The target, a ferritin-like domain-containing protein from Bacillaceae: MMKAINGEYAAIACYQKLKNLAPTKNEKTIINEIRKDEIRHFNTFSNLYTQLTGKKHTPIITEKCPSDYKKGIDYAFNDEQETVDLYLDIAYHTDNKKVKEEFLRAAHDEQNHAVWFLYFLR

The starting binder, a nanobody (VHH) of 118 residues: EVQLVESGGGVVQPGGSLRLSCAASGFTVSNYRMAWYRQAAGIERELIASIWRYGSILYVDSVKGRFTISRDNSENTMYLQMNSLRAEDTGLYYCARVSFSMGAYNYWGQGTLVTVSS

Structure prediction before any mutation:
Amino acid sequence: MMKAINGEYAAIACYQKLKNLAPTKNEKTIINEIRKDEIRHFNTFSNLYTQLTGKKHTPIITEKCPSDYKKGIDYAFNDEQETVDLYLDIAYHTDNKKVKEEFLRAAHDEQNHAVWFLYFLR
Amino acid sequence: EVQLVESGGGVVQPGGSLRLSCAASGFTVSNYRMAWYRQAAGIERELIASIWRYGSILYVDSVKGRFTISRDNSENTMYLQMNSLRAEDTGLYYCARVSFSMGAYNYWGQGTLVTVSS
């Protein structure tokens, strides 16, 4: 779960940068909605972590996303695609019903985000 | 146990070429995002090339057109072909298995030194 919290925290920062760089209002608006989903995931996973462990996880960012808009969108597309599989793997292998439900919902969100990023790569 | 061992670094003149290898054990390279990072003196380690599980590839602008990332599943090895090397390419090169989103959990090799000087 700590890895997921770190990944969501990094995505929030990356998508803020992409929103600022986006060349059209439509792209900015949609990237902002994607970023809001990442904030919800971050808060959900942070709260679950604290409920299960009694500890707060301080997130870290170990990799910055590219600074060029199109390369950043390409990076985001690939990262979201892999995140779907990672979140489904967590959901499949947990015995905790709440954790399973939240990671399944998050996986669907990440799949939807990948489709939007692919659309921007046209 | 996950292990990554880089090799192929050395001293080369500007305009020269080197091929770096990253031999992996404890996992299959094609099942994970694999990446090359570079660290120059006094600078943070930076992503320079990435290959995702399904084969899509990204290069940062400073190496695009000069460097080629690849992997060979039969050898369980990732490569970085570096052509047209410049003095600014000097640094410690790390391979990584990127095991979670946004580089949130990486396994690192020990690094291999590349020095570009005349």

The site was mostly helical, taking in the target's K3 to Y15 and an acid-rich stretch from K71 to I90, along with a loop carrying T62, E63 and P66. The nanobody met it with all three of its binding loops, CDR1 to CDR3, and part of its framework. Numbering runs sequentially along each chain and follows no antibody scheme.

Every structure and every effect on binding here came from computation, with nothing measured. Each candidate made one substitution in the incumbent, the best design up to that point, and was compared with it.

The Y105V variant, modelled in complex with the target, was seemingly a weaker binder than the start. The CDR3 tyrosine had rested against the target's K3, while the valine candidate could not be placed reliably. Valine branches right beside the backbone, which may have suited this part of the loop poorly.

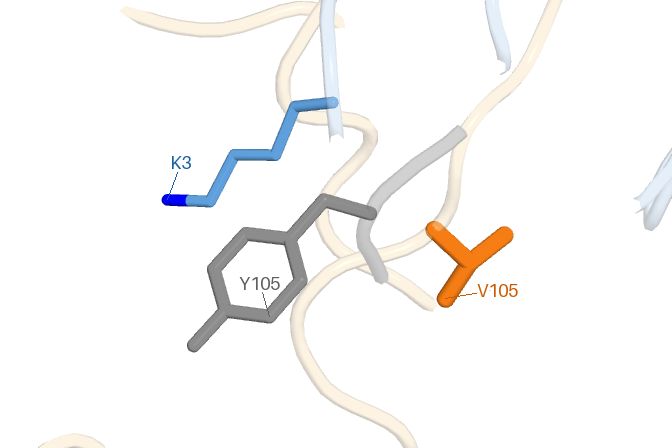
Y105V laid onto the earlier pose, with the old side chain in gray, the new one in orange and the target's K3 in blue. These views use one predicted model apiece and draw its polar contacts as dashes; the description keeps to bonds found in a majority of the models.

According to the prediction, the W52R variant bound worse than the incumbent. In CDR2, the tryptophan had lain against the target's Y75, N78 and E82, and with arginine the binding geometry was uncertain. A positive charge looks attractive near an acidic helix, but it probably could not replace the broad face of the ring.

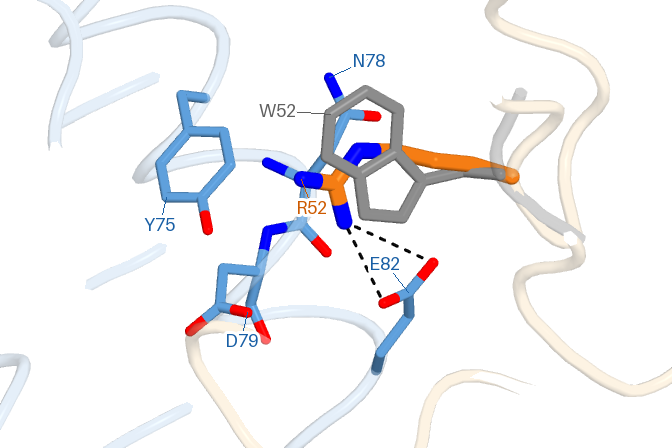
W52R beside the target's Y75, N78, D79 and E82.

Basically, A104L pushed predicted binding downward. The small CDR3 alanine had fitted against the target's N6, and no dependable complex emerged with leucine. A space that suited a methyl group may have been too tight for a larger side chain.

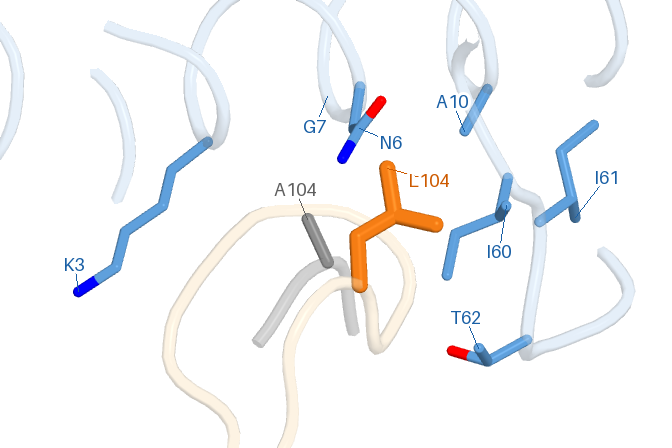
A104L among target residues including K3, N6, G7 and T62.

With Y54N on the binder, predicted affinity increased, and this candidate became the incumbent. The CDR2 tyrosine had only grazed the target's D85, and the asparagine just reached the target's N78. Such faint contacts do not explain the gain, though a compact amide is a plausible neighbour for a polar surface.

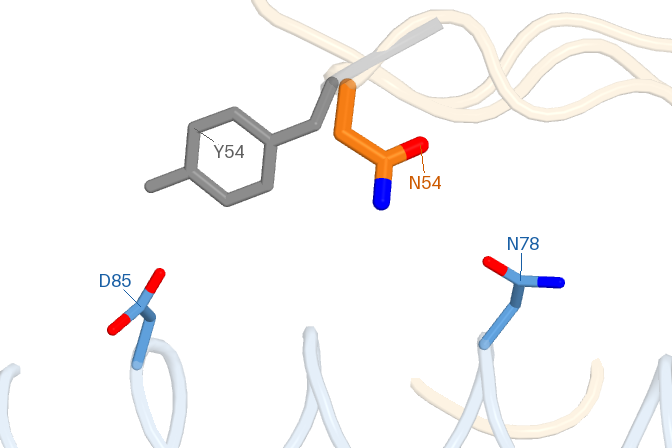
Y54N with the target's N78 and D85.

The R33T variant, built on that new incumbent, looked a far weaker binder when modelled. The CDR1 arginine had formed a salt bridge with E63 in the target's loop. Threonine is short and neutral, so it could hardly supply that pairing, and the candidate had no convincing position on the target.

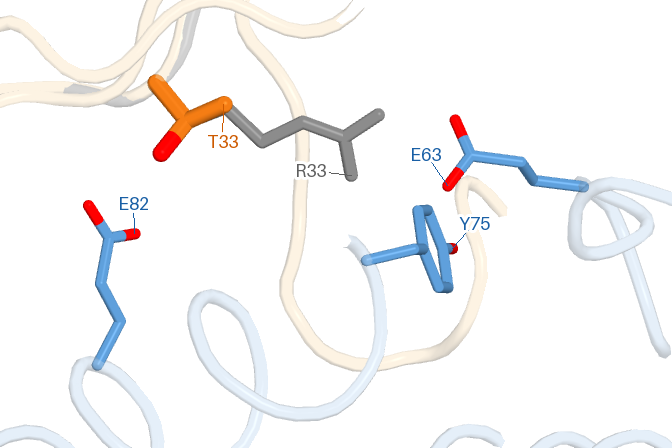
R33T laid onto the earlier pose, near the target's E63, Y75 and E82.

By the prediction, M102N bound far worse than the incumbent. This CDR3 methionine had nestled among the target's G7, A10, A11, C14, Y15, Y75 and D79, with a backbone hydrogen bond to D79. The asparagine version gave no trustworthy structure. Most likely a short, polar side chain was a poor filling for this largely nonpolar pocket.

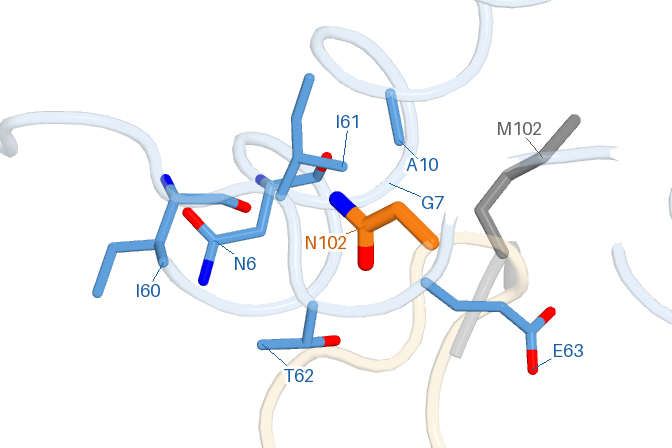
M102N laid onto the earlier pose, with target residues including N6, G7, A10 and T62.

L58D drove computed binding sharply downward. The framework leucine had leaned on the target's P66, D74 and Y75, whereas the aspartate candidate's placement was unresolved. The substitution removed a hydrophobic surface and would have put a negative charge near D74, and either could have hurt.

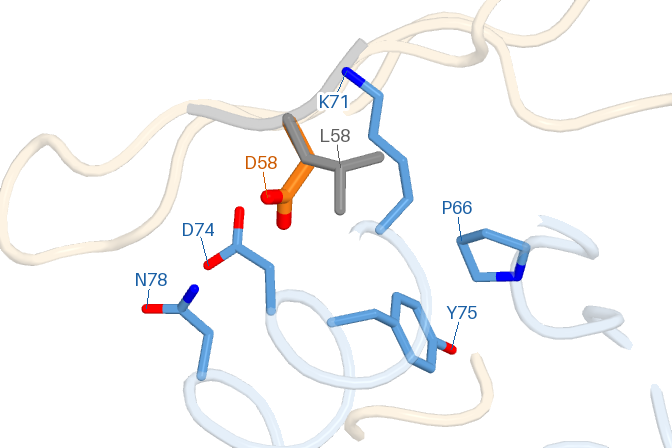
L58D laid onto the earlier pose, beside the target's P66, K71, D74, Y75 and N78.

With S99L in CDR3, predicted affinity fell relative to the incumbent. Serine and leucine alike only brushed the target's L86. Elsewhere, the binder's K64 gained contact with the target's K71, while the binder's F100 lost contact with the target's Y87. The extra bulk may have disturbed its neighbour without adding useful packing of its own.

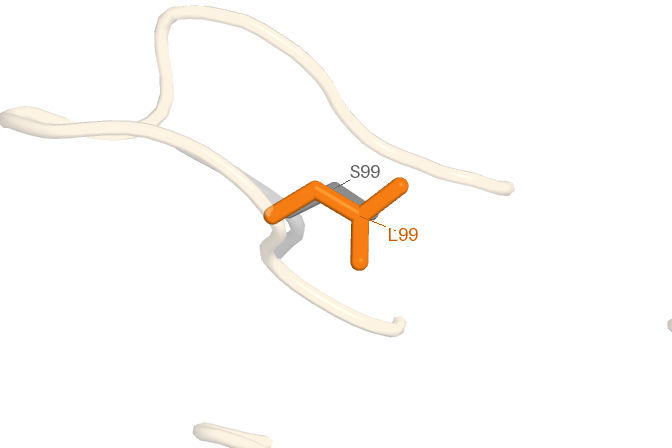
S99L, with no target residue close enough to be drawn.

Modelled with the target, the A104D variant appeared to be a much weaker binder. Alanine's contact with the target's N6 gave way to an uncertain complex. Since leucine had also lost here, size was a likely problem, and aspartate may have added the cost of burying a charge.

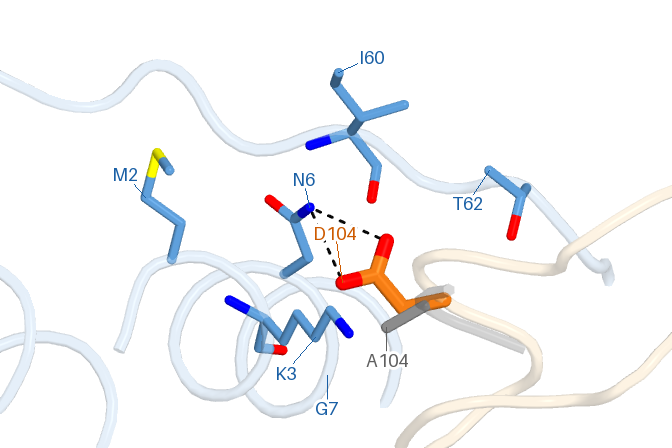
A104D among the target's M2, K3, N6, G7, I60 and T62.

According to the prediction, S56T bound far worse than the incumbent. The CDR2 serine had made a hydrogen bond to the target's N78. Threonine keeps the hydroxyl, yet the candidate could not be positioned with confidence, which suggests that even one added methyl group was hard to accommodate.

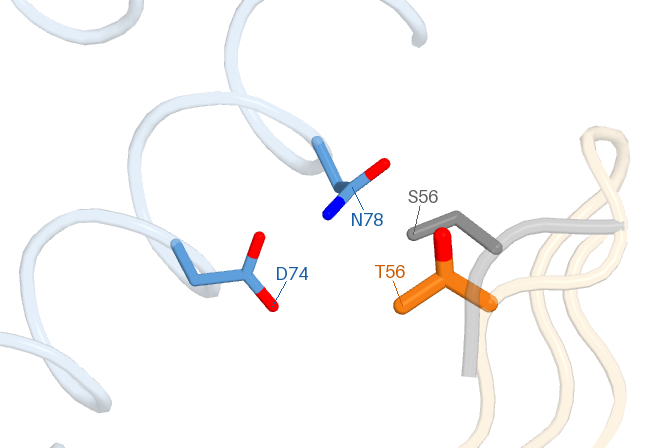
S56T next to the target's D74 and N78.

Put simply, G103T sent predicted binding steeply down. The CDR3 glycine had used its backbone to hydrogen-bond with the target's T62, and threonine left no reliable arrangement to inspect. Glycine allows close approaches and backbone angles that other residues resist, and the loop may have depended on that freedom.

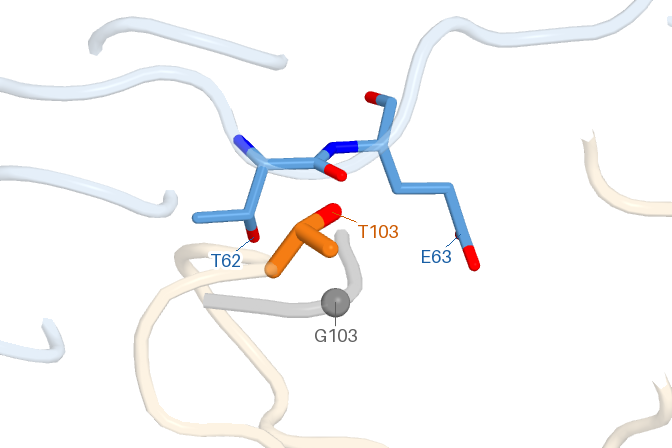
G103T laid onto the earlier pose, by the target's T62 and E63.

With W52R on the binder, this time alongside N54, predicted affinity dropped far below the incumbent's. The tryptophan had still been covering the target's Y75, N78 and E82, and arginine again gave no well-defined complex. A loss in both backgrounds strengthened the case that aromatic packing mattered here.

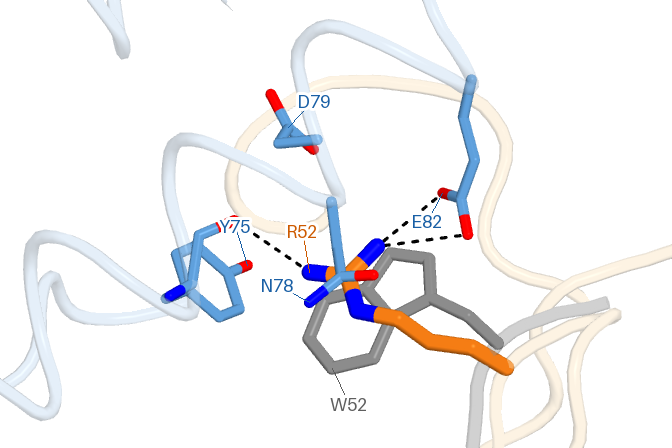
W52R in the N54 background, with the target's Y75, N78, D79 and E82.

The R33L variant was seemingly a far weaker binder in the model. Leucine could not reproduce arginine's salt bridge to the target's E63, and how the candidate would sit remained unclear. A polar and a hydrophobic replacement had now both fared badly, pointing to arginine's charge and reach as the useful features.

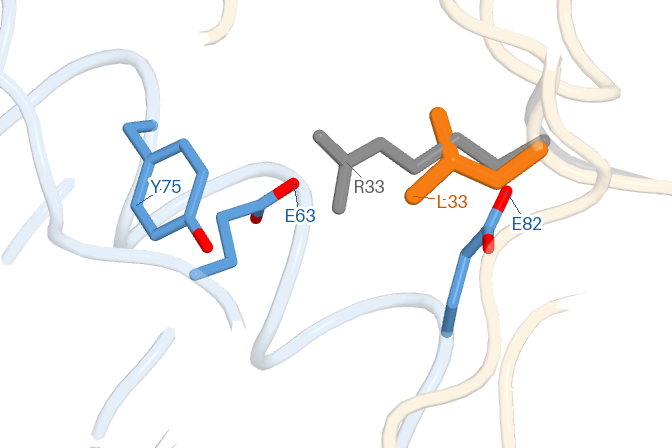
R33L laid onto the earlier pose, near the target's E63, Y75 and E82.

The prediction had S56M binding much worse than the incumbent. Methionine lacks the hydroxyl that serine offered the target's N78, and no credible bound structure resulted. Taken with threonine, this suggested that the position had little room for bulk, whether branched or flexible.

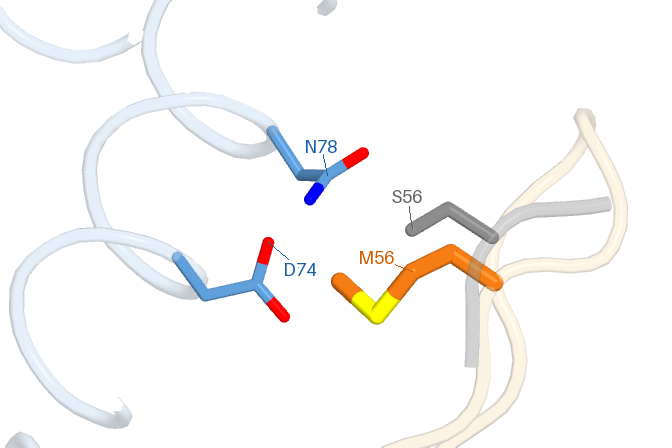
S56M next to the target's D74 and N78.

Basically, Y105G pushed predicted binding upward, and it joined Y54N in the incumbent. Where tyrosine had pressed against the target's K3, glycine scarcely met it, and the binder's A104 took up that contact. Meanwhile the binder's L58 lost its packing with the target's Y75, as did the binder's F100 with the target's L86 and Y87. The contacts alone therefore do not account for the gain. Perhaps glycine let CDR3 relax in a way that neither tyrosine nor valine allowed.

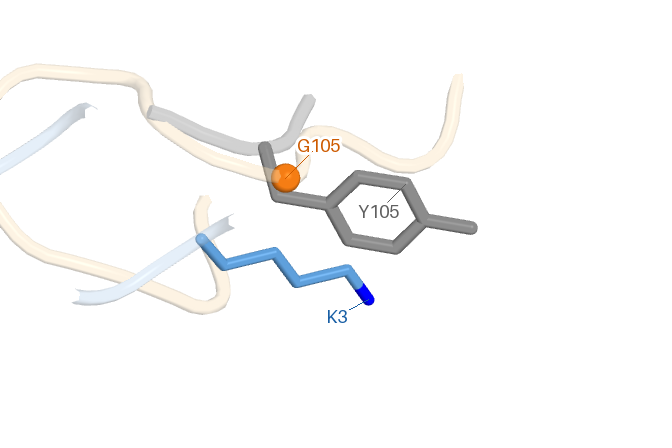
Y105G beside the target's K3.

With S101Q on the binder, predicted affinity rose, and this substitution was carried forward too. In the preceding incumbent, the CDR3 serine had sat against the target's G7 and hydrogen-bonded to its D79. Glutamine lay against the target's G7 and T83 and formed hydrogen bonds with its E38, Y87 and E110. The longer side chain ends in an amide that can both donate and accept, so it probably gained by engaging polar groups beyond serine's reach.

Nearby contacts shifted as well. The binder's F100 recovered its packing with the target's L86, while the binder's M102 and A104 lost theirs with the target's D79 and K3, respectively.

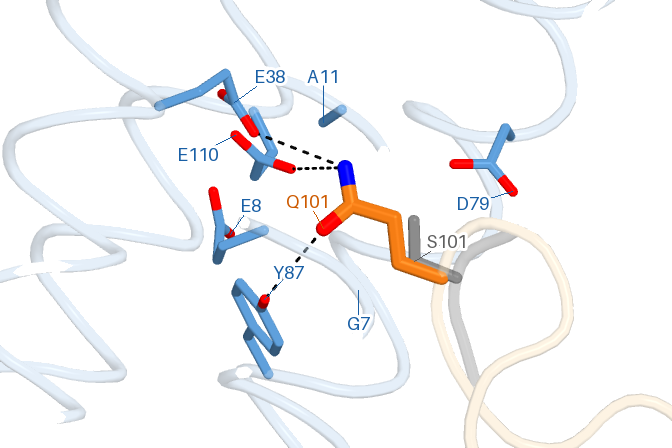
S101Q among target residues including G7, E38, D79, Y87 and E110.

The S56R variant, modelled against the target, seemed a far weaker binder than this incumbent. By then the serine only skimmed the target's N78, yet arginine still left the complex in doubt. With threonine, methionine and arginine all losing heavily, small size looked a better explanation for serine's value than its hydrogen bond alone.

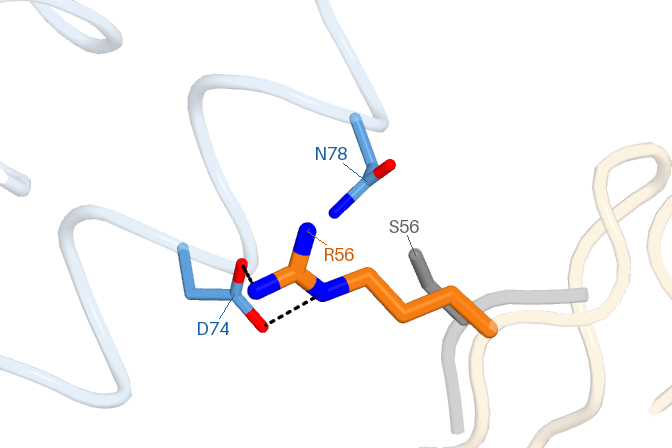
S56R next to the target's D74 and N78.

According to the prediction, N54L bound far worse than the incumbent, in which the asparagine now hydrogen-bonded to the target's N78. Leucine made only glancing contact with the target's E82. The binder's R53 lost its salt bridge and packing with that glutamate, and the binder's G103 lost its backbone hydrogen bond to the target's T62. A new backbone hydrogen bond between the binder's Y59 and the target's K71 evidently did not compensate. The amide may have helped hold CDR2 in register.

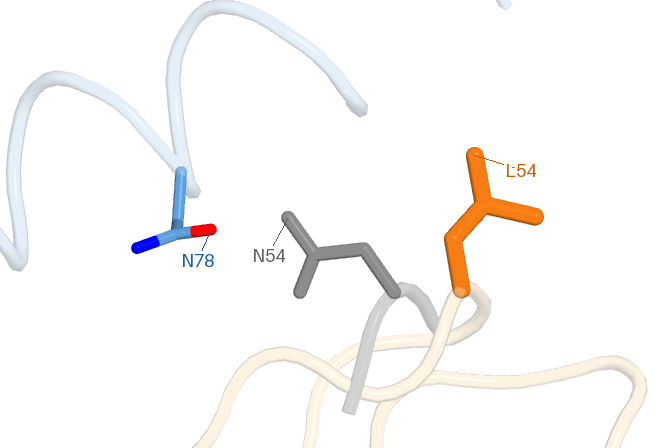
N54L with the target's N78.

G105I pulled computed binding a long way down. Glycine had been in only marginal contact with the target's K3, and the isoleucine candidate found no secure placement. Like valine, isoleucine branches beside the backbone, so the penalty plausibly came from constraining CDR3.

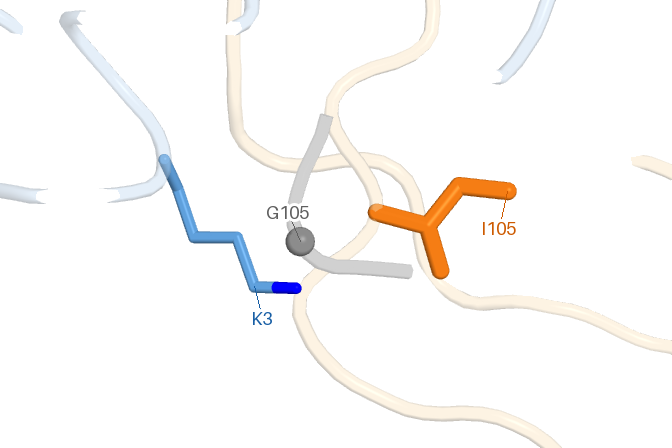
G105I beside the target's K3.

The best design overall combined Y54N, S101Q and Y105G. It was predicted to bind far better than the start, with a confidently modelled interface.

Its sequence: EVQLVESGGGVVQPGGSLRLSCAASGFTVSNYRMAWYRQAAGIERELIASIWRNGSILYVDSVKGRFTISRDNSENTMYLQMNSLRAEDTGLYYCARVSFQMGAGNYWGQGTLVTVSS

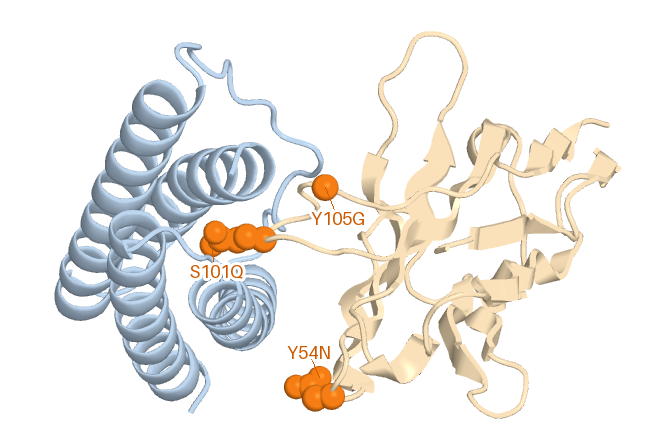
The whole final complex, with the target in pale blue, the binder in pale orange and the side chains that differ from the start as orange spheres.

For this target, the predictions favored a binder with hydrophobic anchors and well-placed polar partners. The anchors were M102 in the pocket around the target's A10, A11, Y15 and Y75, W52 across its Y75, N78 and E82, and L58 against its P66 and Y75. The binder's F100 added packing and its R53 paired with the target's E82 and D85, though neither was varied. Among the polar residues, the predictions preferred arginine at binder position 33 for the target's E63, asparagine at 54 for its N78, and glutamine at 101 for its E38, Y87 and E110.

Around those contacts they favored small binder residues: serine at 56 and 99, glycine at 103 and 105, and alanine at 104. The changes to avoid were adding bulk or branching at those positions, giving the anchors polar or charged side chains, removing the charge at 33, and putting a hydrophobic residue at 54.